The starting design was a 68-residue helical minibinder directed at a bacterial protein of the nuclear transport factor 2 family.

Target sequence: MNSIRETAEQFFDACETGKGWAVCRQYCRPDATFSAQADALAAVTTVEGYTEWMKGMFTPAPDASYEIRSFAVDEQRGNVIGFAIFRGTHTGPGGPVPPTGKRVEADYVYIMDFEGGKIRHLTKVWNDAFSLKQLGWM

Starting design: SKEAKRAELRRLLDEVERSPMPPAEKERVKRKIRKVLDDPDADEETLREEIYFAKFLLAIMKVIAANQ

Modelled complex:
């Protein structure tokens, strides 16, 4: 049996490497919900939708990668927090404009709330406008 | 279901048409959606992937428009 820390690490890696819901669902409750204040994610309300949104980033930025900066369990609240940096270059098709050749370096945080050893809710904290300007999309 | 996903793709096609996306990019995205809708063999996974990709672009365009 995996700890919530281990499950969170596996979900984080699957999601942030663009594996999509097909892989990510094993770590989540089927009805797991999602929220973010970022306008680019305003229409995304499920972890399924978010994992597919994240997968979508790999078309315009095929070199995308992430770097964990901090990863911690809040035992009392039953959640796991991961702070990371997402990096990529707009070299692929599928963005809102033709490839810009510009790099993104995005700070972000996942807060993964657990129920019964599975993710029930994911909150993402991310400055979408800053990242979109880096990519040359704004 | 496949029919629900096809209906959602038709809705997204209309949303792309109304979007502030540049004309050339708008046509590219619409063509991609139509290709999937016109494929009777498109499975549920293909339909789902196209739905999420279209939603991804529309969400990005909404942010771009709000900052212009």
């Amino acid at each position: 049996m995996n700890s919530i820390r281990e499950t969170a690490e596996q979900f984080f890696d699957a999601c942030e490497t663009g594996k999509g819901w097909a892989v990510c669902r094993q770590y989540c409750r089927p009805d797991a919900t999602f929220s973010a204040q970022a306008d680019a994610l305003a229409a995304v309300t499920t972890v399924e939708g978010y994992t597919e949104w994240m997968k979508g980033m790999f078309t315009p930025a095929p070199d995308a990668s992430y770097e964990i900066r901090s990863f911690a369990v809040d035992e009392q609240r039953g959640n796991v927090i991961g702070f990371a940096i997402f990096r990529g270059t707009h070299t692929g098709p599928g963005g809102p404009v033709p490839p810009t050749g510009k790099r993104v370096e995005a700070d972000y945080v996942y807060i993964m709330d657990f129920e019964g050893g599975k993710i029930r809710h994911l909150t993402k904290v991310w400055n979408d406008a800053f990242s979109l300007k880096q990519l040359g999309w704004m | 279901s496949k029919e629900a996903k096809r209906a959602e793709l038709r809705r997204l096609l209309d949303e792309v048409e109304r979007s502030p996306m540049p004309p050339a990019e708008k046509e590219r995205v619409k063509r991609k959606i139509r290709k999937v809708l016109d494929d009777p063999d498109a499975d549920e996974e293909t339909l789902r992937e196209e739905i999420y990709f279209a939603k991804f672009l529309l969400a990005i365009m909404k942010v771009i428009a709000a900052n212009q």

The binder's third helix supplied most of the interface. Near its beginning, R48 and E49 formed salt bridges with target E48 and K55, respectively. Farther along, a hydrophobic face covered target W53, M57, P96, L132, W137 and M138, while the second helix leaned against the target loop around P96. All structures and binding outcomes described here were computed, and none was checked by experiment.

## Variant 1: R48W

R48W was predicted to be detrimental to binding relative to the starting design. Binder R48 had paired with target E48, and with tryptophan no reliable binding mode emerged. A bulky, neutral ring probably could not stand in for that charge pair.

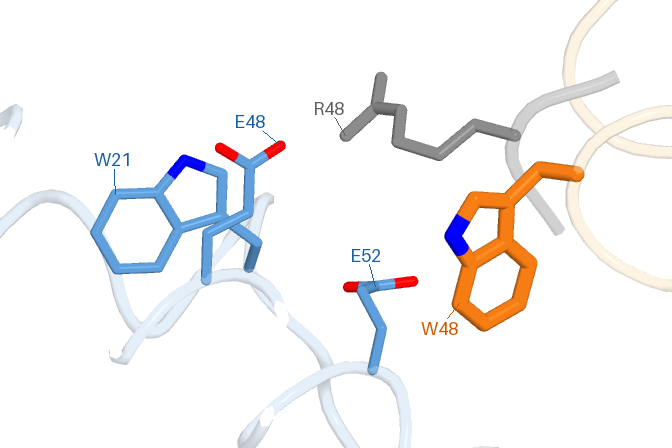
Close-up of R48W, with the old side chain in gray, the new one in orange and target W21, E48 and E52 in blue. Only one of the repeated predictions is pictured each time, with dashes for its possible hydrogen bonds; the text follows the consensus of the predictions, so the two can differ.

## Variant 2: V63F

With V63F, predicted binding came out weaker than for the starting design. The valine had nestled among target D39, A40, L132 and M138. The variant could not be placed with confidence, suggesting that this niche had little room for a phenyl ring.

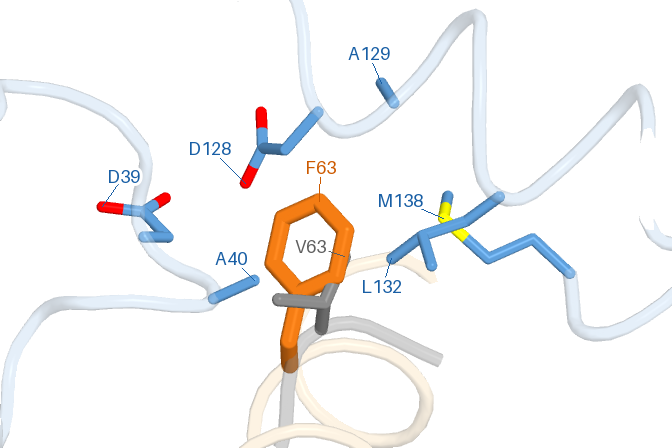
V63F beside target D39, A40, L132 and M138.

## Variant 3: P22A/F56Y

For P22A/F56Y, the expected strength of binding shrank. Binder P22 had only grazed target P96, whereas F56 had rested against target W53, M57 and W137. The variant's placement was uncertain. A hydroxyl may have suited that nonpolar patch poorly, although neither replacement was tested alone.

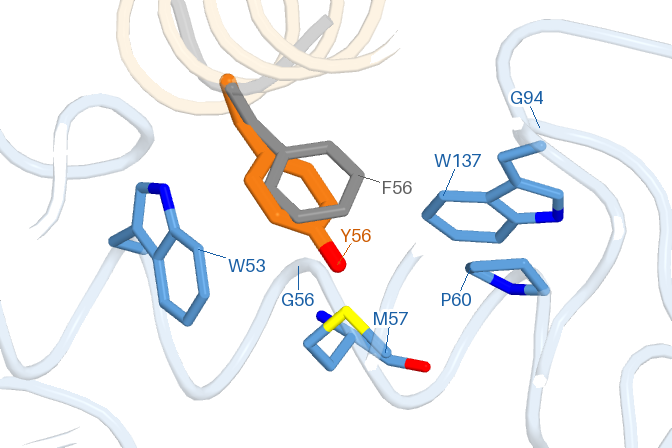
F56Y laid onto the earlier design's pose, with target W53, M57 and W137.

## Variant 4: Y52D/I64L

Y52D/I64L was predicted to be highly detrimental, and the starting design remained the current lead. Binder Y52 had hydrogen-bonded to target E48 and lain across target G49 and E52, while binder I64 had met target P96, W137 and M138. No convincing complex emerged. Aspartate plausibly repelled the two glutamates, but leucine's different branching may also have mattered.

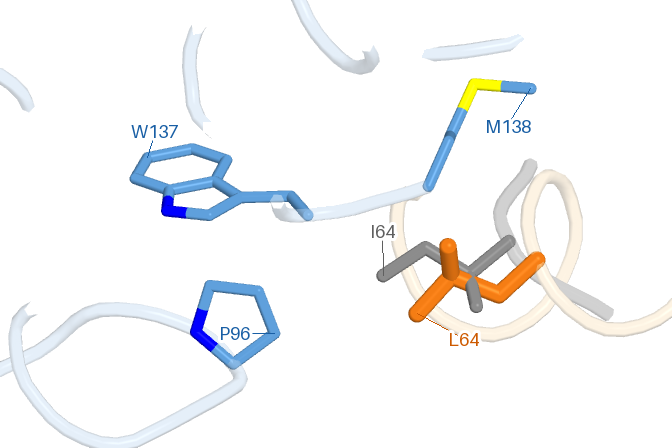
I64L beside target P96, W137 and M138.

## Variant 5: P22A/K62R

With P22A/K62R, modelled binding came out stronger, and the variant became the current lead. Binder A22 grazed target P96 as proline had, and R62 brushed target A43 where lysine had made no lasting contact. Binder E25, R28 and F53 gained packing against target P96, P93 and G56, respectively. Neither replacement could be credited alone, but the presence of P22A here pointed to F56Y as the likelier liability in variant 3.

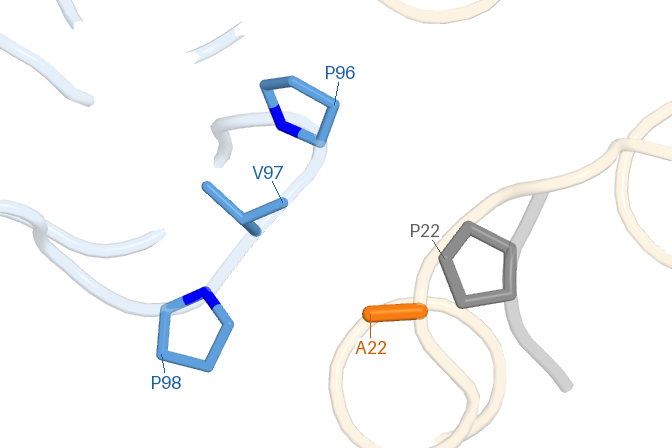
P22A beside target P96, V97 and P98.

## Variant 6: N67H

For N67H, the predicted strength of binding grew greatly, and the replacement was carried forward. Histidine lay against target M138, as asparagine had, while binder E49 lost its salt bridge to target K55. The ring may have offered methionine a better surface, but the contacts did not explain so large a gain.

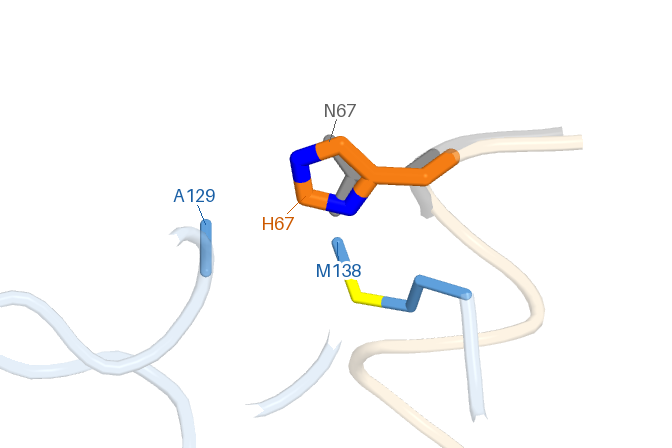
N67H beside target A129 and M138.

## Variant 7: R28Q/Y52Q

R28Q/Y52Q was expected to impair binding relative to the current lead. Binder R28 had pressed against target P93, whereas Q28 only skimmed target P93 and G94. Binder Q52 still met target E52 but gave up tyrosine's contacts with target E48 and G49, including the hydrogen bond. The salt bridge from binder R48 also disappeared, so losses at either site could have contributed.

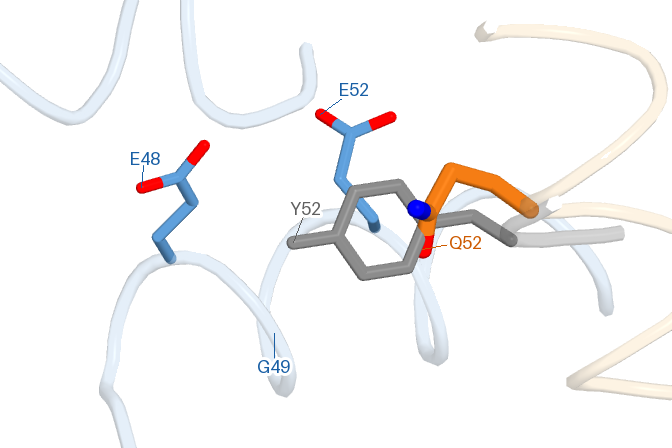
Y52Q beside target E48, G49 and E52.

## Variant 8: M21R

With M21R, computed binding came out far weaker. In the current lead, binder M21 reached from a loop onto target P96, but arginine found no stable partner. Binder A22 lost a backbone hydrogen bond to that proline, and E25 left target V97 and P98. Binder R28 took over those two contacts and the E49 salt bridge returned, without making up the loss. The proline-rich target loop apparently favored a nonpolar neighbor here.

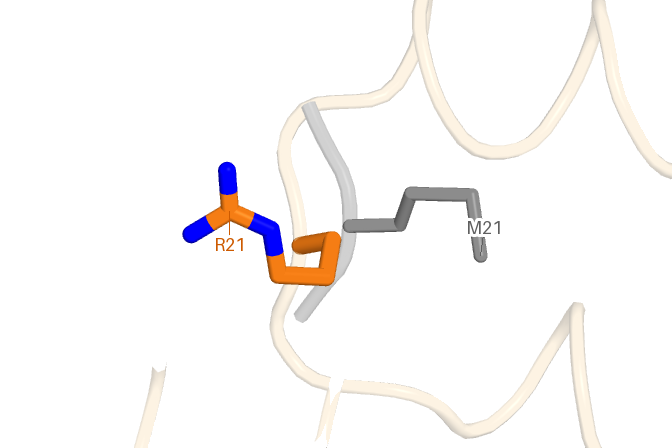
M21R, with the old binder laid onto the new pose.

## Variant 9: H67Q

For H67Q, the predicted strength of binding persisted, and the current lead kept histidine. Glutamine maintained the contact with target M138, and binder F56 gained one with target P60. Since both histidine and glutamine extend farther than asparagine, reach may have mattered more than aromaticity.

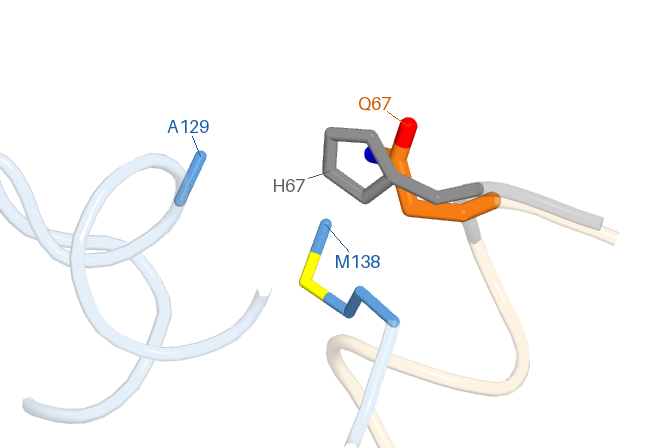
H67Q beside target A129 and M138.

## Variant 10: F56R

F56R was predicted to harm binding severely. Phenylalanine had covered target W53, G56 and M57, and arginine yielded no dependable complex. Burying a charge against this nonpolar surface was probably costly.

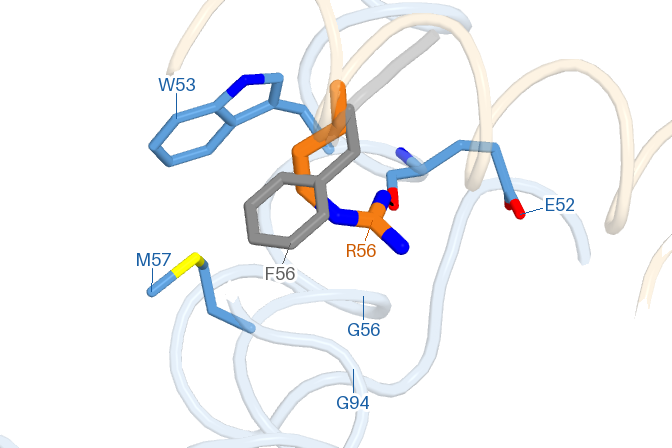
F56R beside target E52, W53, G56 and M57.

## Variant 11: V63E/I64L

With V63E/I64L, modelled binding came out much weaker. Binder V63 had contacted target D39, A40 and L132, and I64 had contacted target P96, W137 and M138. The variant had no well-defined placement. Glutamate may have been repelled by target D39, although I64L, present in two large declines and untested alone, also remained suspect.

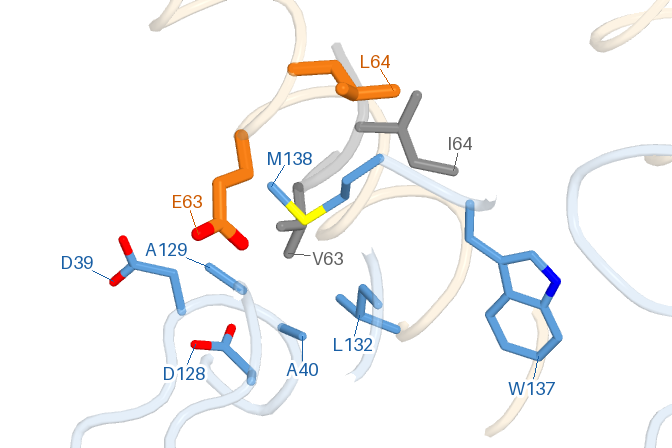
V63E/I64L beside target D39, A40, L132, W137 and M138.

## Variant 12: F56I

For F56I, the expected strength of binding shrank sharply. Without the ring that had lain on target W53, G56 and M57, the binder again lacked a reliable position. Hydrophobicity alone seemed insufficient, and the site appeared to favor phenylalanine's flat, wholly nonpolar ring.

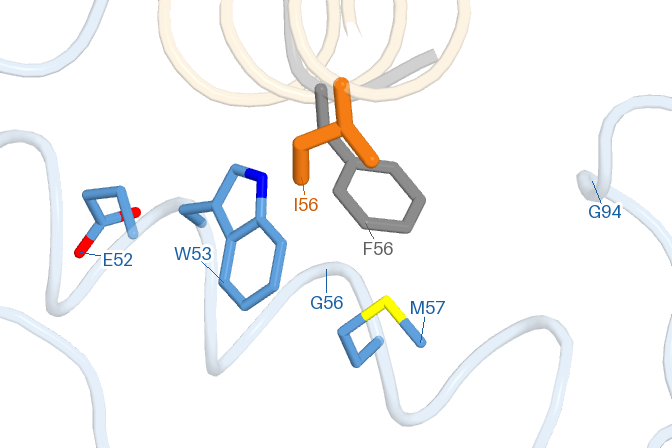
F56I beside target W53, G56 and M57.

## Variant 13: F53T

F53T was computed to be detrimental relative to the current lead. Phenylalanine had spanned target G56, T59 and G94, whereas threonine held no lasting contact, probably because it was too short. Binder Y52 also lost packing against target E48, though binder I60 gained some against target L132.

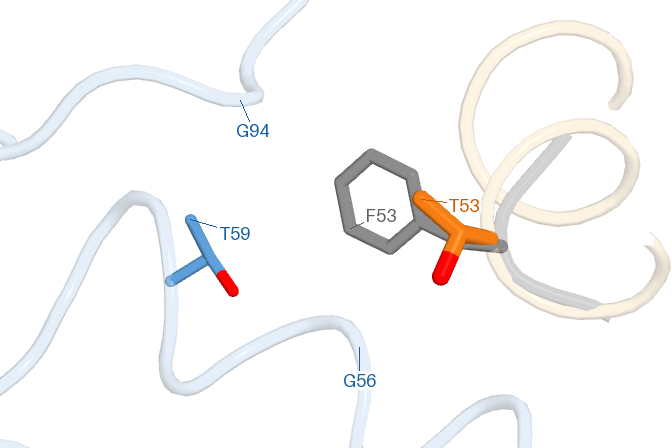
F53T beside target G56, T59 and G94.

## Variant 14: R62G

With R62G, predicted binding came out far weaker. Arginine had merely brushed target A43, and the loss of that touch hardly explained the decline. Glycine favors helices poorly, so it may have destabilized the binder's main contact helix.

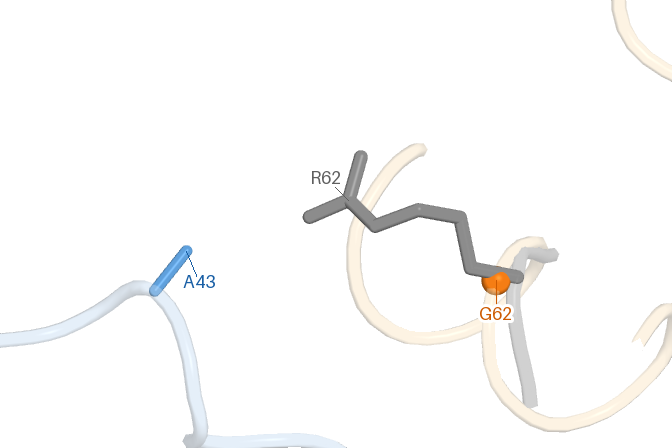
R62G beside target A43.

## Variant 15: F53M

For F53M, the modelled strength of binding fell steeply. Methionine only skimmed target G56 and T59 and lacked phenylalanine's contact with target G94, which binder L57 picked up. Binder Y52 again lost packing against target E48. Together with F53T, this suggested that the glycine-rich surface was best covered by a broad, rigid ring.

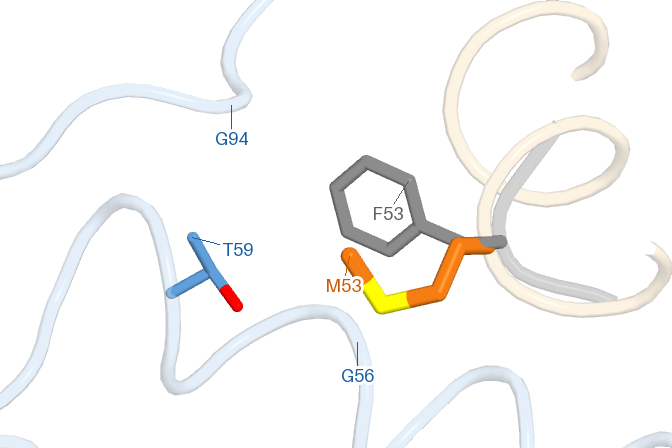
F53M beside target G56, T59 and G94.

## Variant 16: V29A

V29A was predicted to benefit binding, and the variant became the current lead. Neither side chain, on the binder's second helix, made sustained contact with the target. Binder F56 gained contact with target P60, while binder A22 lost its hydrogen bond to target P96, and binder R28 and F53 left target P93 and G94, respectively. These changes did not readily explain the gain, which may have reflected subtle repacking within the binder.

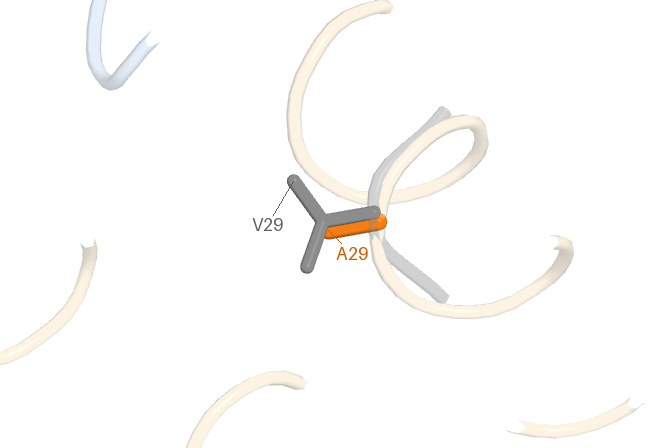
V29A in the binder.

## Variant 17: L57S/M61F

With L57S/M61F, computed binding came out much weaker than for the current lead. Leucine had covered target G95 and P96, but serine scarcely reached the proline, which binder F61 contacted as methionine had. The binder shifted: its E25 left target V97 and P98, and its R48 abandoned target E48 and approached the like-charged target K55. New contacts from binder F53 to target G94 and from binder F56 to target W137 did not compensate. Lost packing at position 57, added bulk at 61, or both may have caused the shift.

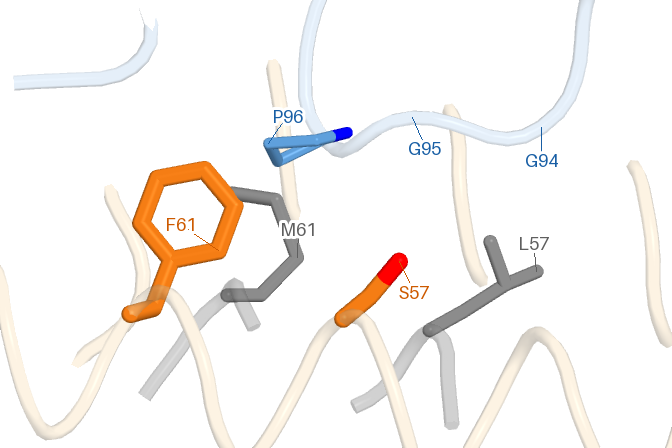
L57S/M61F beside target G94, G95 and P96.

## The final design and the target's preferences

The best design carried P22A/V29A/K62R/N67H. Its interface was modelled with confidence, and it was predicted to bind far better than the starting design.

Final sequence: SKEAKRAELRRLLDEVERSPMAPAEKERAKRKIRKVLDDPDADEETLREEIYFAKFLLAIMRVIAAHQ

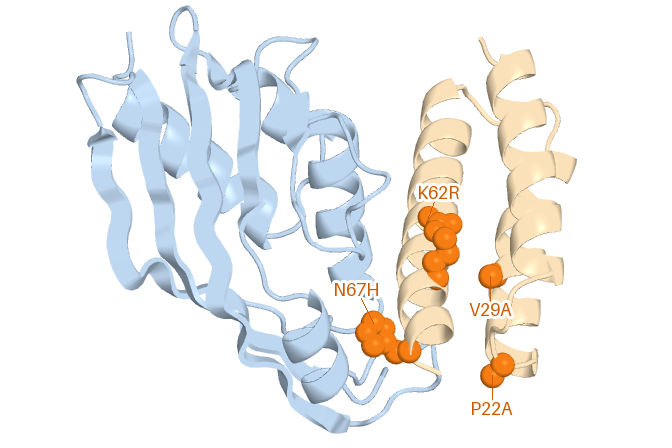
The whole final complex, with the target in pale blue, the binder in pale orange and side chains that differ from the start as orange spheres.

The predictions favored preserving the hydrophobic face of the binder's third helix and making adjustments around it. Phenylalanine was preferred at binder positions 53 and 56, over the target surface from W53 to P60, and compact valine at 63. Nonpolar binder M21, L57, I60 and M61 surrounded target P96, with binder I64 against target W137. The acidic target pair E48 and E52 favored a positive charge at binder position 48 and probably tyrosine at 52, while target M138 favored histidine or glutamine at binder position 67. Alanine at binder position 29 appeared to help indirectly.

The predictions disfavored arginine at binder positions 21 and 56, loss of the ring at 53 or 56, bulk at 63 and glycine within the contact helix at 62. Acidic residues facing the target's carboxylates and a small polar residue at binder position 57 also looked unfavorable, though that evidence came only from paired replacements.